# An antibody Fv against a DUF924 family protein

The starting design is an antibody Fv facing a largely helical surface of its target, a DUF924 family protein from Pseudomonadota.

Target sequence: ARAQQVVREGLEKGFDRQLPPVRRVFAYLVLEHAEDLPSQERAVACFRDLRDQVGGSVRKPFDDFYDYAERHHAVVARFGRFPHRNAILGRPSSEEETAFLREPGSRF

Starting design: VH: EVQLVESGGGLVKPGGSLKLSCAASGFHGNYYMQSWVRQTPEKRLELVAHITYKDDDIYYPDTVKGRFTISRDNAKNTLYLQMSSLKSEDTAMYYCTRSLGPRSPQIYWGQGTTLTVSS VL: DIVMTQSHKFMSTSVGDRVSITCKASQDIFGSIAWYQQRPGQSPKLLIYSGDIVWTGVPDRFTGSGSGTDFTFTISSVQAEDLAVYYCQQPGSDPNTFGGGTKLEIK

In silico complex, binder last:
Amino acid sequence: ARAQQVVREGLEKGFDRQLPPVRRVFAYLVLEHAEDLPSQERAVACFRDLRDQVGGSVRKPFDDFYDYAERHHAVVARFGRFPHRNAILGRPSSEEETAFLREPGSRF
Amino acid sequence: EVQLVESGGGLVKPGGSLKLSCAASGFHGNYYMQSWVRQTPEKRLELVAHITYKDDDIYYPDTVKGRFTISRDNAKNTLYLQMSSLKSEDTAMYYCTRSLGPRSPQIYWGQGTTLTVSS
Amino acid sequence: DIVMTQSHKFMSTSVGDRVSITCKASQDIFGSIAWYQQRPGQSPKLLIYSGDIVWTGVPDRFTGSGSGTDFTFTISSVQAEDLAVYYCQQPGSDPNTFGGGTKLEIK
């Protein structure tokens, strides 16, 4: 929660654009792990922009970061939360979430 | 309960065009990466297109780039593959597949539809 | 493109035998390998992902192992219904690539 607040405030002021690409990844990962759709929308947009700014031989890892951001967005858009966290957080999984957790890749 | 059903295969002459469809049922929304994978007569499996969940980010291998177009209609739960400038090497069984993302294997497969490109 | 090589196109075995099918990647795939079974007349079916994680409902005689570029799929005691073509796949890089398949024949 605190890290997410710091990142959101920094992004509102554009501070992330002053960082090298690798360090920008760490900031955007904080958004990627938030269980709300606005944070997920921002994370996908940030990773897309970062991917589009890098090129040549270093582009592949940033393609991967973007792809993971899309996967995280899909889960929050579908469930409103990350079902793989349910057990650790002591919250019951729905029937649909339980079925999803059996799929390969559901835990990232 | 979930199902993917391909259709639209057939016999086409070289240089021709054909559009494949894939109807999805039983899924809760379109929260998957969707792909077309073909199986040649030699039984080789090849990705021919994929489209990501959110931004419609699309990939084609060089063998089909410029000739094939993947698209989808989320309201109809249907994935499409428009194929043009068809060649004999495009002869294959075409499968519609779903995965959770680029780093995940194809979890769901349809039964396939056959394209034959022959004079 | 990452090339996935299954060196044997055919393997012949008997019910009860242990059989291993190999797959070599042209570069490190960080354990991302998947294995599929395709029985005659059917579409491929996922058996194993992330190298050694067996998909729910898959019989325990099927296992995966390996690391780096060298991967193995093992059937500990072959059954008659295991007649199929087995494919390896790396799903982690575009294009996702499959091995050429290994047809398991039961004597």

Binder residues carry H: or L: for the heavy or light chain, and target residues have no prefix. Numbering is sequential along each chain. All structures and binding changes here come from a model's predictions of the interface, and none is measured.

CDR-H1 lies against Ala77, Arg78 and Glu96. CDR-H2 sits over Glu70 and His73, forming salt bridges with Glu41, Arg48 and Arg51. CDR-H3 spans from Asp64 to the target loop at Glu103 and Pro104, where the light chain joins it. Each mutant is compared with the template, the best design so far.

## 1. H:Arg103

Mutating H:Arg103 to Gly in CDR-H3 leaves predicted binding about the same. The salt bridge with Asp64 and hydrogen bond to Tyr68 disappear, but so does a close approach to the like-charged Lys60, which may offset them. Elsewhere, L:Trp55 gains a hydrogen bond to the Arg102 backbone. The starting design remains the template.

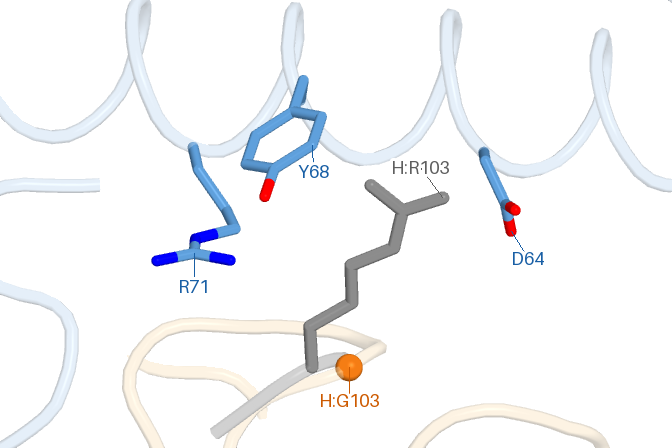
H:Arg103 to Gly near Asp64, Tyr68 and Arg71, with the old side chain gray, the new orange and target residues blue. These views use one predicted model apiece and draw its polar contacts as dashes; the text counts only contacts that most of the models share.

## 2. H:Tyr31

H:Tyr31 to Met, in CDR-H1, is disfavored by the calculation. The tyrosine rests against Ala77 and Arg78, whereas the mutant cannot be placed reliably. A flexible chain may be a poor substitute for a flat ring here.

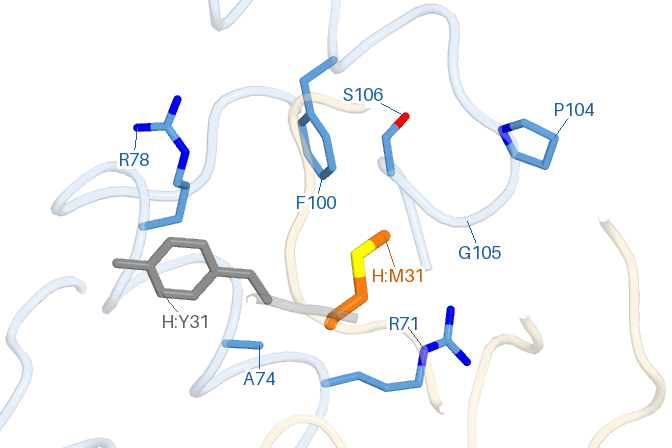
H:Tyr31 to Met, with target residues including Ala74 and Arg78.

## 3. H:Asp57

With H:Asp57 to Glu in CDR-H2, predicted binding is stronger. Glutamate keeps the salt bridge with Arg51 and also touches Tyr66, probably thanks to its extra methylene. The L:Trp55 bond to Arg102 appears too, though it accompanied no gain in mutant 1. This becomes the template.

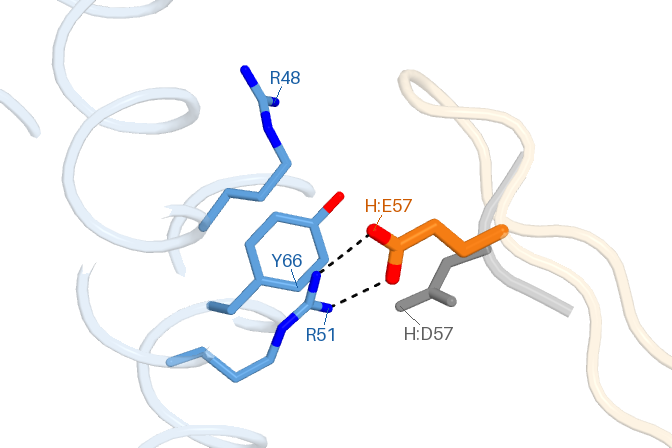
H:Asp57 to Glu beside Arg48, Arg51 and Tyr66.

## 4. H:Leu100 and H:Pro102

Combining H:Leu100 to Ile with H:Pro102 to Gly in CDR-H3 makes little difference to predicted binding. Isoleucine trades Phe100, Gly105 and Ser106 for Arg71, while glycine forms a backbone hydrogen bond to Asp67. H:Arg103 moves from Tyr68 to Asp67, and H:Pro105 leaves Pro104. Gains and losses may cancel, and neither mutation is kept.

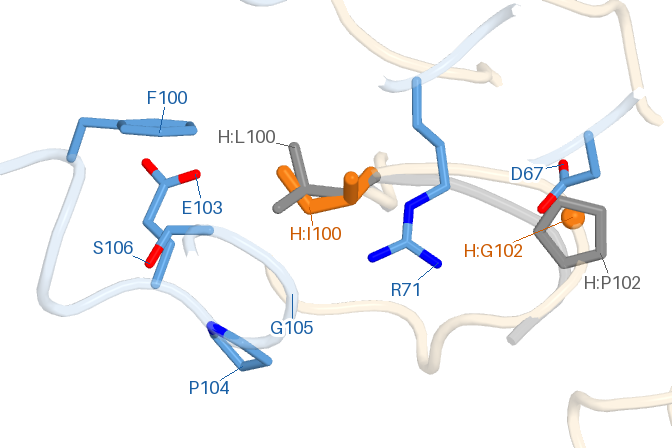
H:Leu100 to Ile and H:Pro102 to Gly, with Asp67, Arg71 and Phe100 among the target residues.

## 5. H:Pro102

The calculation favors H:Pro102 to Asn, which joins the template. Asparagine keeps proline's contact with Asp67 and adds a backbone hydrogen bond, plausibly because it has the NH that proline lacks. The loop shifts much as in mutant 4, but H:Arg103 now also forms a salt bridge with Asp63. A polar residue seems to suit this acidic stretch.

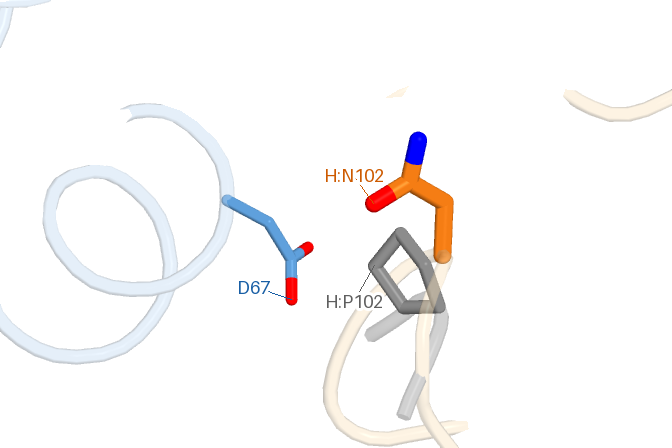
H:Pro102 to Asn beside Asp67.

## 6. H:Tyr31 and L:Thr56

Pairing H:Tyr31 to Gly with L:Thr56 to Ser weakens predicted binding. Glycine gives up Ala77 and Arg78 and only grazes Ala74, while neighboring H:Tyr32 loses its hydrogen bond to Arg78. In CDR-L2, serine brushes Arg102 as lightly as threonine does. The missing ring is the likelier cause, although the pair does not isolate it.

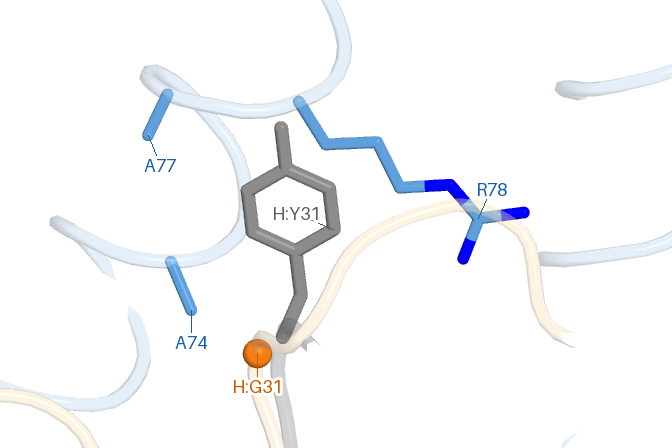
H:Tyr31 to Gly near Ala74, Ala77 and Arg78.

## 7. L:Tyr49

Predicted binding is much weaker when the framework residue L:Tyr49 is changed to Lys. Tyrosine lies against Pro104, and with lysine the model finds no dependable arrangement of the complex. The nonpolar proline ring probably makes a poor neighbor for a charge.

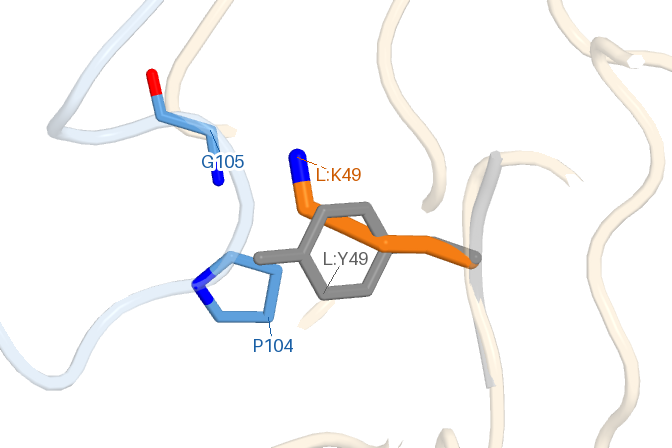
L:Tyr49 to Lys, overlaid on the earlier pose near Pro104 and Gly105.

## 8. H:Tyr31

H:Tyr31 to Arg is strongly disfavored by the calculation. The ring that covers Ala77 and Arg78 is gone, and the mutant's position is uncertain. A positive charge so near Arg78 may add repulsion to the lost packing.

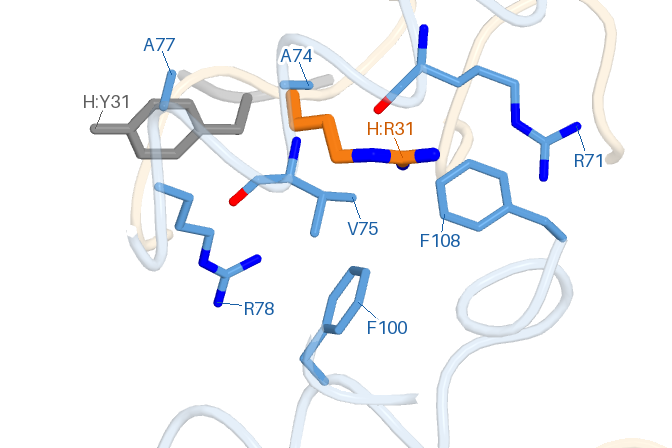
H:Tyr31 to Arg, overlaid on the earlier pose, with target residues including Arg71, Ala77 and Arg78.

## 9. H:Tyr31

Changing H:Tyr31 to Phe leaves predicted binding essentially level. Phenylalanine meets Ala77 and Arg78 just as tyrosine does, suggesting that the ring matters and the hydroxyl is dispensable. The template retains tyrosine.

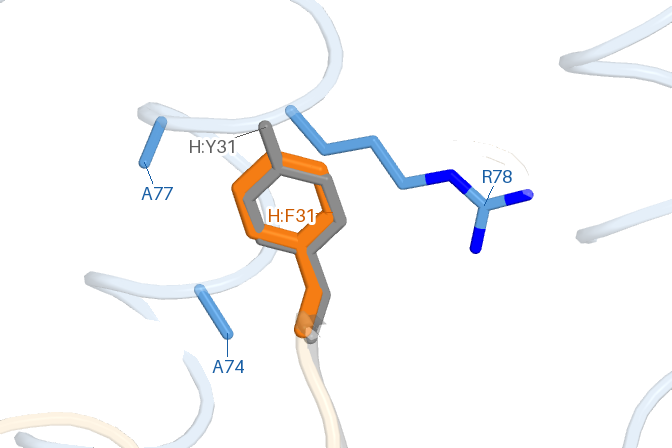
H:Tyr31 to Phe beside Ala74, Ala77 and Arg78.

## 10. H:Tyr31 and H:Lys54

Together, H:Tyr31 to Asp and H:Lys54 to Tyr give far weaker predicted binding. The pair removes both the CDR-H1 ring and the CDR-H2 lysine that pairs with Glu41 and lies along Glu70 and His73. No trustworthy pose emerges, and either mutation could be responsible.

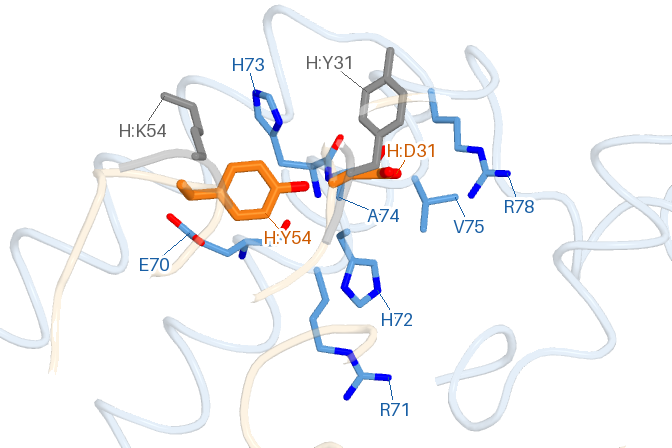
H:Tyr31 to Asp and H:Lys54 to Tyr, overlaid on the earlier pose, with Glu70, His73 and Arg78 among the target residues.

## 11. H:Asp55 and H:Leu100

The calculation heavily disfavors H:Asp55 to Lys combined with H:Leu100 to Val. In the template, the CDR-H2 aspartate forms a salt bridge with Arg48 and a hydrogen bond to Tyr66, while the leucine touches Gly105. The mutant has no reliable placement. Reversing the charge opposite Arg48 is the likelier problem, but valine may contribute.

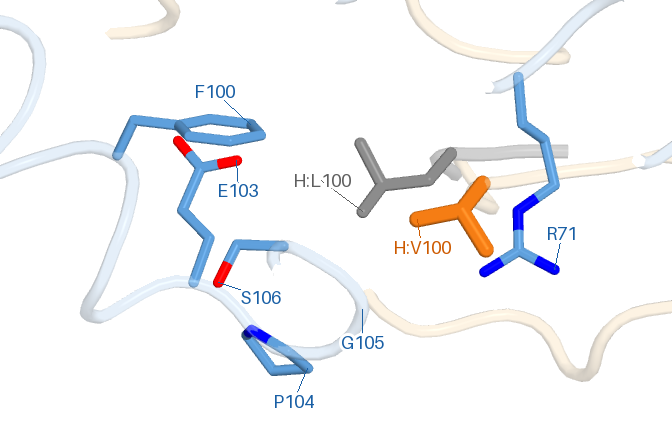
H:Leu100 to Val, with target residues including Arg71, Phe100 and Gly105.

## 12. H:Tyr32

H:Tyr32 to Arg, in CDR-H1, makes predicted binding much weaker. Tyrosine hydrogen-bonds to both Arg78 and Glu103, and the model cannot dock its replacement with confidence. Arginine could in principle pair with Glu103, but it probably repels Arg78 and cannot copy the hydroxyl's double role.

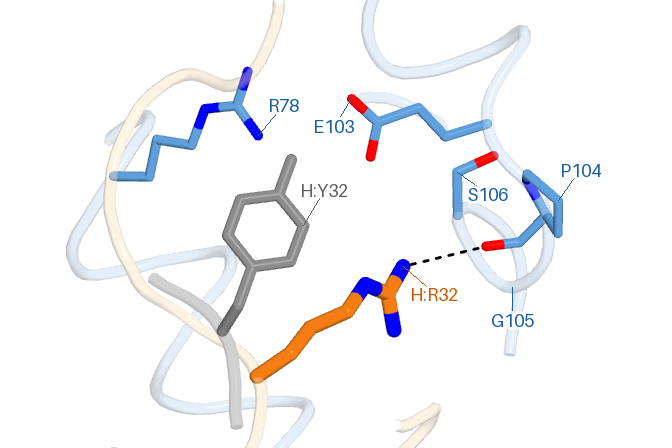
H:Tyr32 to Arg, with target residues including Arg78 and Glu103.

## 13. H:His28 and H:Leu100

With H:His28 to Leu and H:Leu100 to Phe, predicted binding is about unchanged. In CDR-H1, leucine loses histidine's contact with Glu96. Phenylalanine extends beyond Gly105 to Arg71, Val75, Phe100, Ser106 and Phe108, while L:Leu46 slips off Pro104. A ring evidently fits in the model, though the losses may mask any benefit. The template stays.

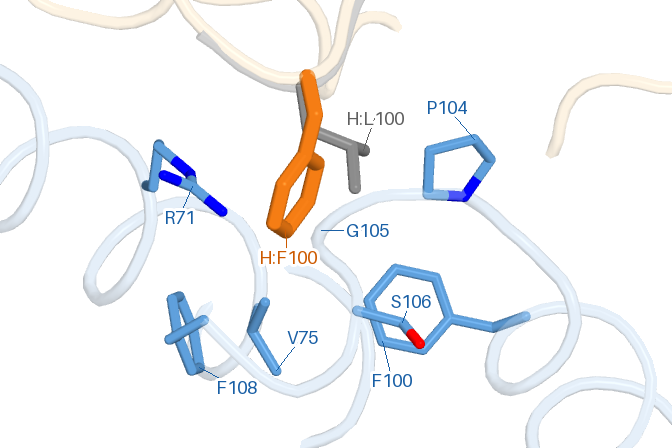
H:Leu100 to Phe, with Val75, Phe100 and Phe108 among the target residues.

## 14. H:Asp55

On its own, H:Asp55 to Arg is strongly disfavored by the calculation. Arginine makes no lasting contact, so the links to Arg48, Tyr66 and Glu70 vanish. H:Tyr53 and H:Lys54 also lose their backbone hydrogen bonds to Glu70, and H:Asp56 takes over Arg48 without rescuing the design. As mutant 11 suggests, a positive charge here seems to unseat CDR-H2.

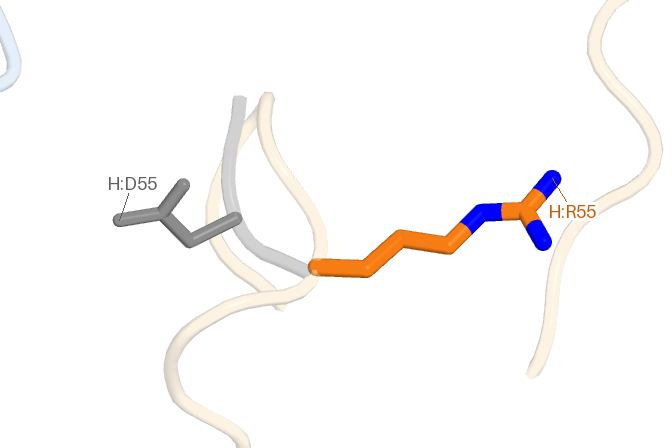
H:Asp55 to Arg, with the old binder overlaid on the new pose and no target residue close enough to draw.

## 15. H:Tyr53

H:Tyr53 to Phe, in CDR-H2, is neither favored nor disfavored by the calculation. The ring stays on His73 and Ala74 and reaches Ala77, but the hydrogen bonds to His73 and Glu70 go, and H:Lys54 releases Glu41 and Glu70. New hydrogen bonds from H:Asn102 and H:Arg103 to Asp67 may compensate. The mutation is not adopted.

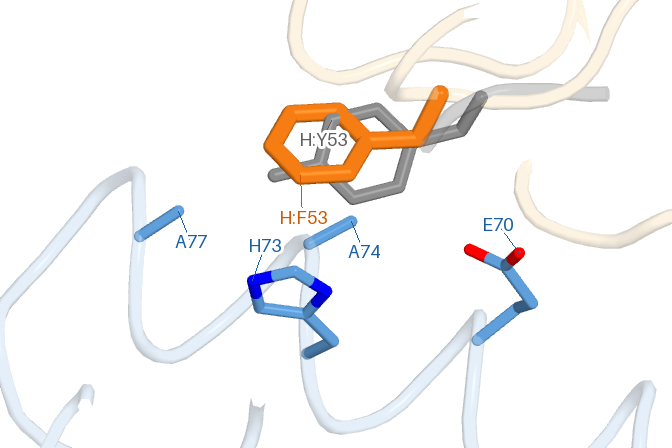
H:Tyr53 to Phe near Glu70, His73, Ala74 and Ala77.

## 16. H:Tyr32

Predicted binding is weaker for H:Tyr32 to Phe. Without the hydroxyl, the bonds to Arg78 and Glu103 are lost and the ring has no stable contact. H:Ile107 also leaves Glu103 and Pro104, and H:Tyr53 loses its backbone bond to Glu70. Unlike that of H:Tyr31, this hydroxyl appears to help anchor the interface.

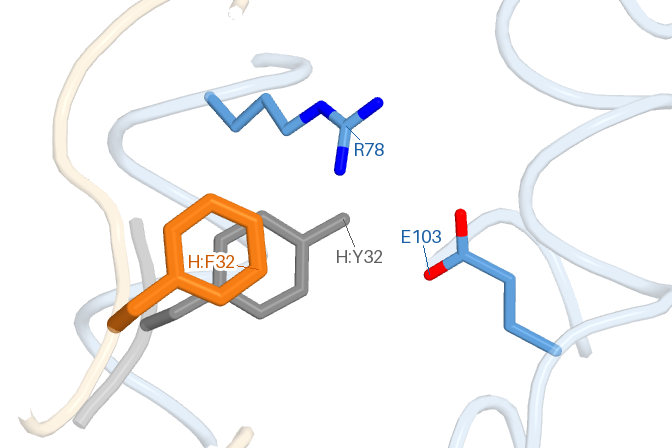
H:Tyr32 to Phe beside Arg78 and Glu103.

## 17. H:Ile107 and L:Tyr49

H:Ile107 to Leu together with L:Tyr49 to Pro strengthens predicted binding, and both are kept. The CDR-H3 leucine still touches Glu103 and Pro104, and the framework proline still touches Pro104. Elsewhere, H:Met33 gains Glu70 and Arg71 and H:Asn102 adds a hydrogen bond to Asp67, while H:Tyr32 and L:Leu46 lose some packing. The Fv may settle slightly differently, but the contacts do not show which mutation helps.

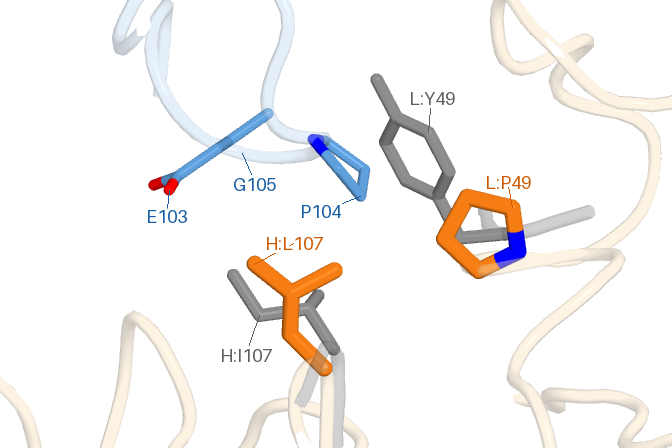
H:Ile107 to Leu and L:Tyr49 to Pro around Glu103, Pro104 and Gly105.

## The final design and what the target wants

Mutant 17 is the best overall, carrying H:Asp57 to Glu, H:Pro102 to Asn, H:Ile107 to Leu and L:Tyr49 to Pro. Its predicted binding is far stronger than the starting design's, although the modelled interface is only moderately confident.

Final design: VH: EVQLVESGGGLVKPGGSLKLSCAASGFHGNYYMQSWVRQTPEKRLELVAHITYKDDEIYYPDTVKGRFTISRDNAKNTLYLQMSSLKSEDTAMYYCTRSLGNRSPQLYWGQGTTLTVSS VL: DIVMTQSHKFMSTSVGDRVSITCKASQDIFGSIAWYQQRPGQSPKLLIPSGDIVWTGVPDRFTGSGSGTDFTFTISSVQAEDLAVYYCQQPGSDPNTFGGGTKLEIK

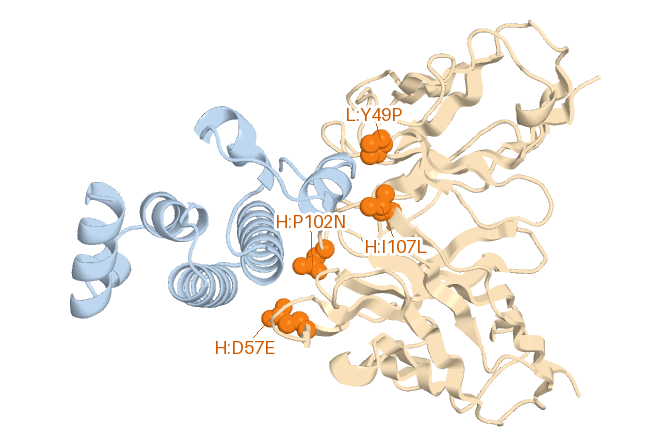
The final complex, with the target pale blue, the binder pale orange and side chains that differ from the start as orange spheres.

The predictions favor an interface built on CDR-H1 and CDR-H2. Ala77 and Arg78 want an aromatic ring at H:31, either Tyr or Phe, and Arg78 and Glu103 want the tyrosine hydroxyl at H:32. Acidic residues suit Arg48 and Arg51, with Asp at H:55 and the longer Glu at H:57.

Near Asp67 the calculation prefers Asn to Pro at H:102. Around Pro104 it favors uncharged side chains, with Leu at H:107 and Pro at L:49 supported only as a pair. H:100 appears to accept several hydrophobic shapes, H:53 can lose its hydroxyl, and H:103 tolerates glycine despite its salt bridge in the starting design.

The changes to avoid, by these predictions, are removing the ring at H:31, removing the hydroxyl at H:32, and placing a positive charge at H:31, H:32, H:55 or L:49.